# Shaping a minibinder against a Chlamydiia host attachment protein

A tryptophan in a loop near the C-terminus is the landmark of this site on the host attachment protein of Chlamydiia bacterium. The binder built around it is a helical miniprotein of 68 residues. All structures and binding outcomes here are computed rather than measured.

Target sequence: MTKIWVLIADSSHAEIVEVEGMGKTIHILKHFEHKKSRAKNLHLEADRPGHTNDPVGGQRHAMEPKSHPHDHERQLFATQLIEALDKAHQDKRFEQFAIIAPPTFLGDLNHSMPKQLKSALLREINHDIITIPDQKKRHDLMCKYLDLWNH

Starting binder: PLRFKSEDAQKEAAQALIINASRRDGRRAKRVYREEGPEGLSRYLERMMRKYRRNRRFARAMREALEQ

A model of the two together, with the target as the first chain:
Amino acid sequence: MTKIWVLIADSSHAEIVEVEGMGKTIHILKHFEHKKSRAKNLHLEADRPGHTNDPVGGQRHAMEPKSHPHDHERQLFATQLIEALDKAHQDKRFEQFAIIAPPTFLGDLNHSMPKQLKSALLREINHDIITIPDQKKRHDLMCKYLDLWNH
Amino acid sequence: PLRFKSEDAQKEAAQALIINASRRDGRRAKRVYREEGPEGLSRYLERMMRKYRRNRRFARAMREALEQ
Repeated sequence: MTKIWVLIADSSHAEIVEVEGMGKTIHILKHFEHKKSRAKNLHLEADRPGHTNDPVGGQRHAMEPKSHPHDHERQLFATQLIEALDKAHQDKRFEQFAIIAPPTFLGDLNHSMPKQLKSALLREINHDIITIPDQKKRHDLMCKYLDLWNH
Repeated sequence: PLRFKSEDAQKEAAQALIINASRRDGRRAKRVYREEGPEGLSRYLERMMRKYRRNRRFARAMREALEQ
């Protein structure tokens, strides 16, 4: 039976969902949160050592010369998500996957995505549904966007 | 005519049409199944297998569904 992984994400939150049985079985495999990408200017405090590395190295690189720490943290989060998918794909946990994310974050995800992983990408869907708190409603929309048989 | 070992295998083939080839043709498969049952869906999927014969992902998924 076909197993599909779905990354549902925006710049602040993500989940990886395993879908089996054409939508009959849905499991959240992992939840991600990037508090710094929530429009906080946390990296503007890079010159305040008391905040560096408190969230386990959350301060990636204050080496960007620009005044846009959000772009940097958003790209770090996208890279984190892609690395999790790439590792799982190399471990043969899935063969095909889809992404549901808003357009700007899809761009960041695509920038980080190696060609091998991209060849497993079925569809990119431009929607921000991770913000929907009702898990059942969020997953119903996911199934609708993927045209799953058992939805 | 295509013969699937189970209705789940047949539905997986129809799902593969949505995923790998055409959302429109794949959504139509649900209507075919509702109106004509499993036999109608098998005839439809056979036509889709010919229509998308050069689609490698769909051909692989169809082969896998038939081997279940």

Initially, binder Lys11 and Ala14 in helix 1, with Lys30 and Tyr33 in helix 2, surround that tryptophan, Trp149. Binder Gln15 hydrogen-bonds to the loop's backbone, while Arg23 and Arg27 form salt bridges with target Asp147. Each step mutates the template, the best design so far, and is compared with it.

## 1. K30R

What K30R does, in the prediction, is leave binding about as it was. Like lysine, arginine rests against target Trp149 and hydrogen-bonds to the backbone of Leu148 and Trp149. Either long, positive side chain appears to serve, and the template keeps Lys30.

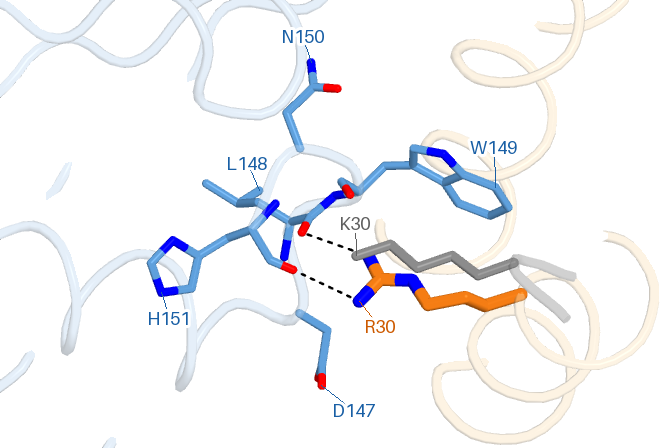
K30R beside target Leu148 and Trp149, with the old side chain gray, the new one orange and target residues blue. Here and below, any dashes link polar atoms that lie close in one sampled model; the description keeps to bonds found in a majority of the models.

## 2. A14V+R57Q

A14V+R57Q has a roughly neutral influence on predicted binding. Val14 retains alanine's contact with target Trp149. In helix 4, Gln57 gives up arginine's hydrogen bond to the backbone of target Ser119 and only grazes Gln96, suggesting that this bond is dispensable. Neither mutation is kept.

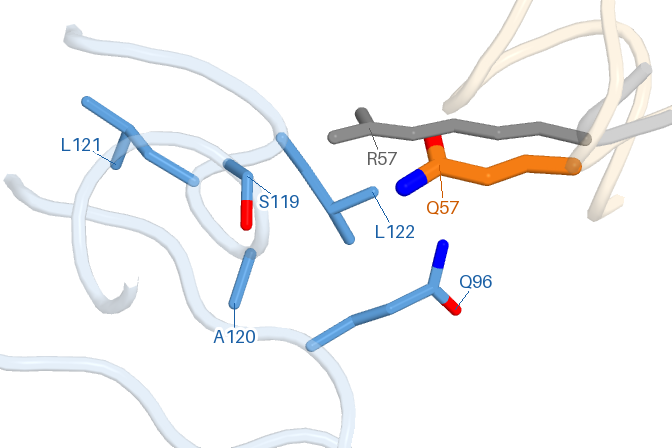
R57Q with target Gln96 and Ser119.

## 3. I19W+M62F

The predicted interface of I19W+M62F is far better than the template's. In helix 1, Ile19 touches only target Leu122, whereas Trp19 also reaches Ile4 and Leu148 and hydrogen-bonds to the Leu146 backbone. The indole plausibly fills a hydrophobic patch while satisfying a carbonyl. Phe62, in helix 4, makes no lasting target contact, but its contribution cannot be separated. Both mutations enter the template.

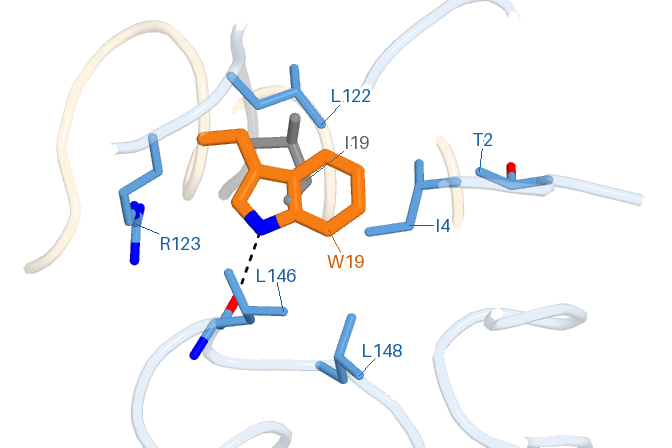
I19W among target Ile4, Leu122, Leu146 and Leu148.

## 4. R23H+Y33M

The computed effect of R23H+Y33M is unfavorable for binding. His23 hydrogen-bonds to target Arg123 but, being shorter and mostly uncharged, forfeits the salt bridge to Asp147. Met33 still touches target Trp149, though without an aromatic ring, and binder Lys30 loses its bond to that residue's backbone. The template stands.

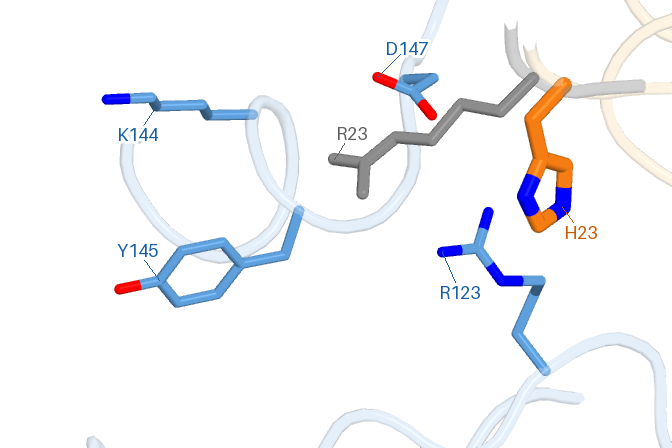
R23H with target Arg123 and Asp147.

## 5. A14V+R23Y

In this binder, A14V+R23Y sharply reduces predicted binding. Tyr23 hydrogen-bonds to target Asp147, but both salt bridges to that aspartate disappear, as does the bond from binder Lys30 to the Trp149 backbone. Val14 still touches Trp149 and is tolerated in step 2, so the lost charge is the likelier cause. The pair is discarded.

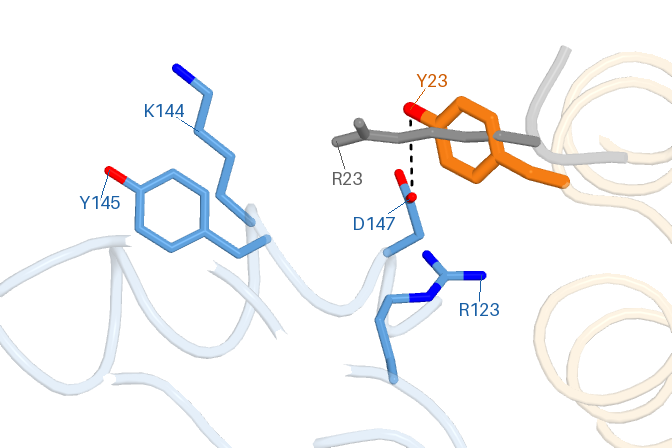
R23Y with target Arg123, Tyr145 and Asp147.

## 6. E12P+I18F

What E12P+I18F does is weaken modelled binding. Pro12 stays against target Met22 but loses glutamate's hydrogen bonds to Thr2, and may also strain helix 1. Further along that helix, Phe18 adds contact with target Trp149, while binder Arg27 loses its salt bridge to Asp147. Either mutation could be responsible, and neither is retained.

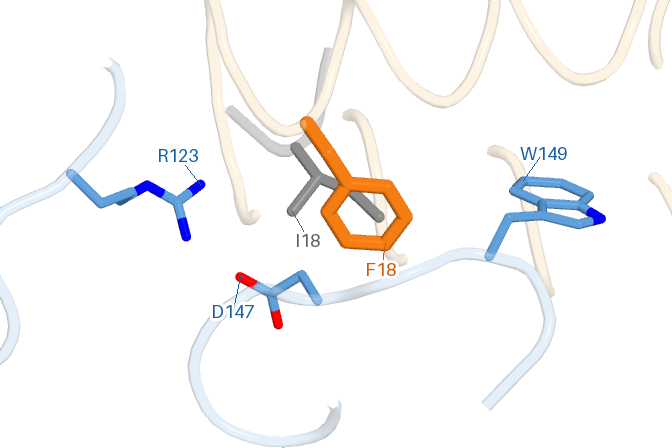
I18F with target Arg123, Asp147 and Trp149.

## 7. R23E+R27Y

Within helix 2, R23E+R27Y disfavors predicted binding. Glu23 turns a like-charge encounter with target Arg123 into a salt bridge, but brings negative charge beside Asp147. Tyr27 offers that aspartate a hydrogen bond in place of an ion pair. Pairing with Asp147 seems to matter more than pairing with Arg123, and both binder arginines stay.

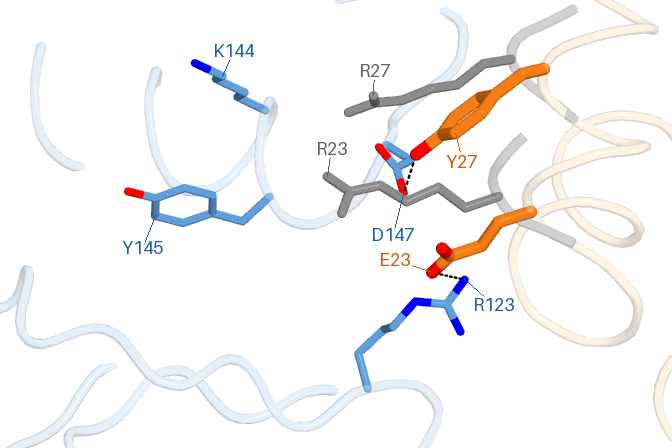
R23E+R27Y with target Arg123 and Asp147.

## 8. I18F+R23H

The computed interface of I18F+R23H is far worse than the template's. Position 18 loses its backbone hydrogen bond to target Arg123, and His23 lacks the salt bridge to Asp147. Binder Lys30 now pairs with that aspartate but releases the Trp149 backbone, apparently a poor substitute for the original arrangement. The template is unchanged.

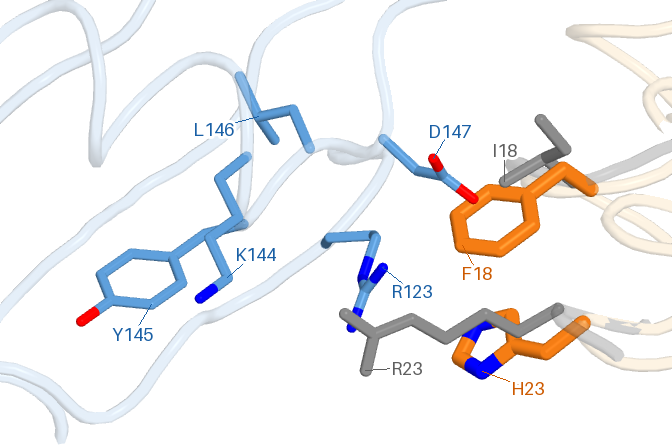
I18F+R23H with target Arg123, Tyr145 and Asp147.

## 9. Q15Y+A29W

The predicted effect of Q15Y+A29W is strongly unfavorable. In the template, Gln15 lies against target Met22 and Leu148 and bonds to the backbone of Asp147 and Trp149, while Ala29 in helix 2 touches Trp149. The mutant cannot be placed reliably on the target, so crowding by the two rings remains conjecture. Both are dropped.

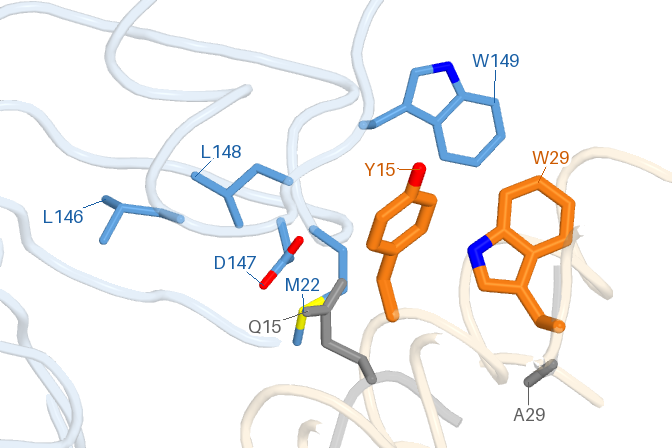
Q15Y+A29W with target Met22, Asp147 and Trp149.

## 10. Q15E

In this binder, Q15E greatly reduces expected binding, and again no dependable bound arrangement emerges. Glutamate has nearly glutamine's shape, but cannot donate hydrogen bonds to backbone carbonyls and would put negative charge near target Asp147. This single mutation implicates the amide itself, and Gln15 stays.

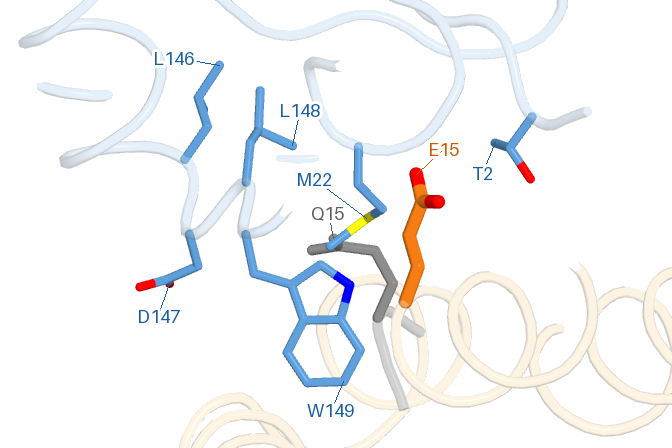
Q15E with target Asp147, Leu148 and Trp149.

## 11. K11Y+K30I

What K11Y+K30I does is severely weaken predicted binding. Both lysines flank target Trp149 in the template, with Lys11 also touching Met22 and Lys30 bonding to the backbone of Trp149 and His151. An isoleucine side chain cannot make those bonds, but the mutant's placement is too uncertain to apportion blame. Both lysines remain.

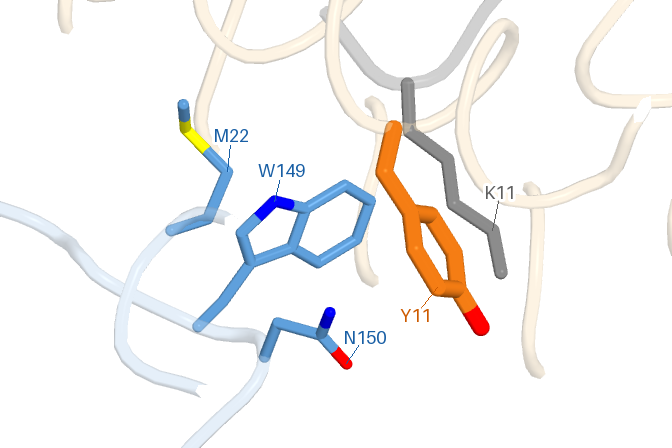
K11Y with target Met22 and Trp149.

## 12. A13V+M49F

Within helices 1 and 3, A13V+M49F favors predicted binding. Neither position touches the target consistently, before or after, so contacts do not explain the gain. The larger hydrophobic side chains might steady the binder's own fold. Both join the template.

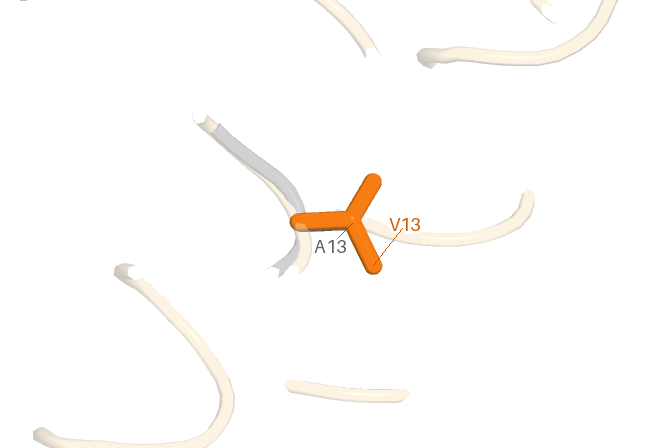
A13V, with no target residue near enough to be drawn.

## 13. E12D+A14I

The modelled interface of E12D+A14I is far poorer than the template's. The shorter Asp12 touches target Met1 and still hydrogen-bonds to Thr2, but loses the Thr2 backbone and Met22. Ile14 remains against target Trp149, whose backbone bond to binder Lys30 disappears. Lost reach at position 12, added bulk at 14, or both may be responsible. Neither is kept.

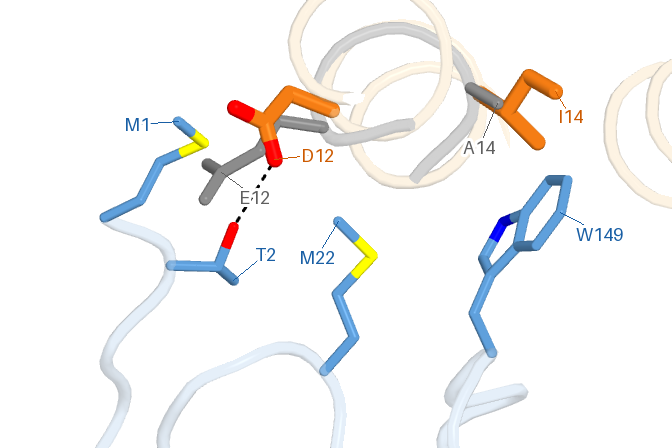
E12D+A14I with target Met1, Thr2, Met22 and Trp149.

## 14. I18V

The computed effect of I18V is favorable for binding. Val18 preserves the backbone hydrogen bond to target Arg123 and the contact with Asp147. Meanwhile, binder Arg23 gains packing against Arg123 and a bond to the backbone of target Tyr145. Trimming one carbon may let the neighboring surfaces settle closer. Val18 enters the template.

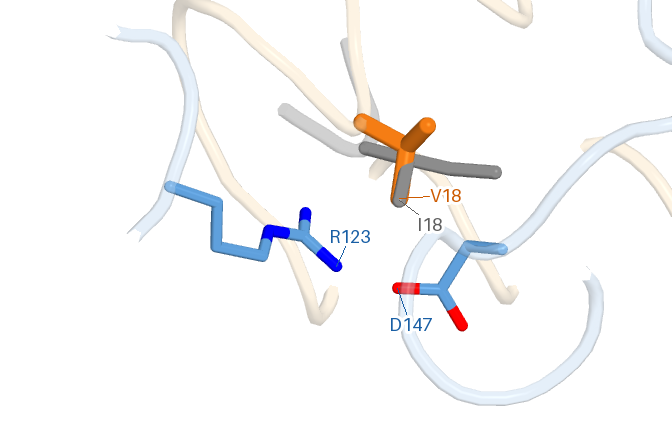
I18V with target Arg123 and Asp147.

## 15. E12L+Q15I

In this binder, E12L+Q15I sharply reduces predicted binding. Leu12 touches target Ile4 and Met22, and Ile15 lies along Asp147, Leu148 and Trp149, but the hydrogen bonds from these positions to Thr2 and the loop backbone vanish. Binder Val18 also loses its bond to target Arg123. Nonpolar contact seems unable to replace this polar network, and the pair is discarded.

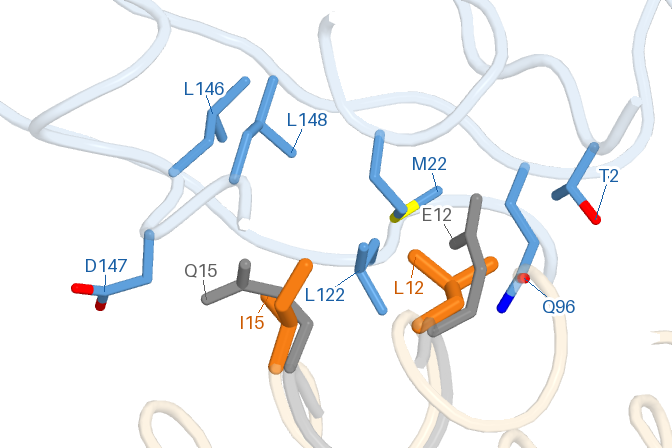
E12L+Q15I near target Thr2, Met22 and Asp147, with the old binder superimposed on the new pose.

## 16. V18L+N20H

What V18L+N20H does is lower predicted binding. Leu18 keeps valine's contacts, yet binder Arg23 loses its bond to target Tyr145, consistent with a preference for less bulk at position 18. His20, also in helix 1, loses asparagine's hydrogen bond to target Gln96, and binder Arg60 loses its salt bridge to Glu95. The two effects cannot be separated, and the template stands.

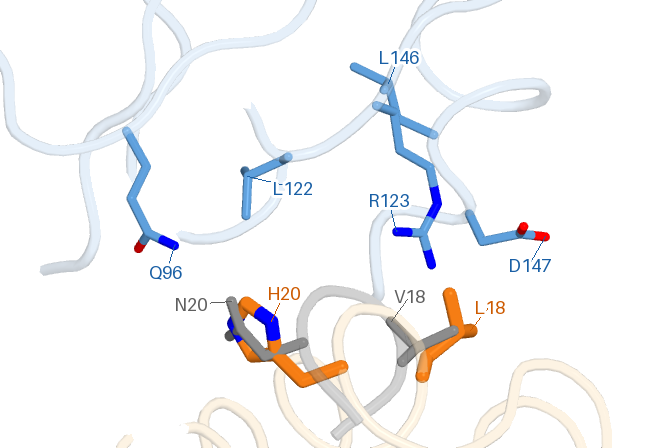
V18L+N20H with target Gln96, Leu122, Arg123 and Asp147.

## The resulting design and the target's preferences

The best design carries A13V+I18V+I19W+M49F+M62F. It has a confidently modelled interface and is predicted to bind far better than the starting binder.

Final binder: PLRFKSEDAQKEVAQALVWNASRRDGRRAKRVYREEGPEGLSRYLERMFRKYRRNRRFARAFREALEQ

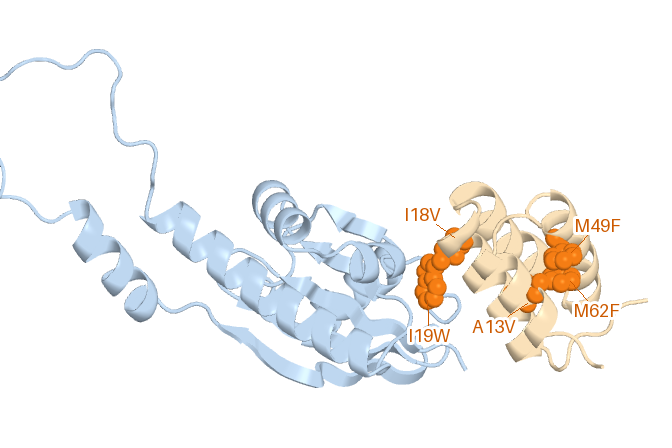
The final complex, with the target pale blue, the binder pale orange and side chains that differ from the start as orange spheres.

The predictions favor a binder that grips the target's C-terminal loop through both backbone and side chains. On the binder, this means a neutral amide at Gln15 and a long, positive donor at position 30 for the backbone, arginines at 23 and 27 for Asp147, and Lys11, a small residue at 14 and Tyr33 around Trp149.

Beside the loop, they favor Trp19 against target Ile4, Leu122 and Leu148, a compact valine at 18, Glu12 reaching target Thr2, and Asn20 bonding to target Gln96. Binder Val13, Phe49 and Phe62 accompany gains without steady target contact.

The predictions argue against replacing Gln15, removing the positive charges around target Asp147, enlarging position 18, or trading hydrogen bonds for hydrophobic bulk. Only the conclusions at positions 15, 18 and 30 draw on single mutations, and the rest are inferred from pairs.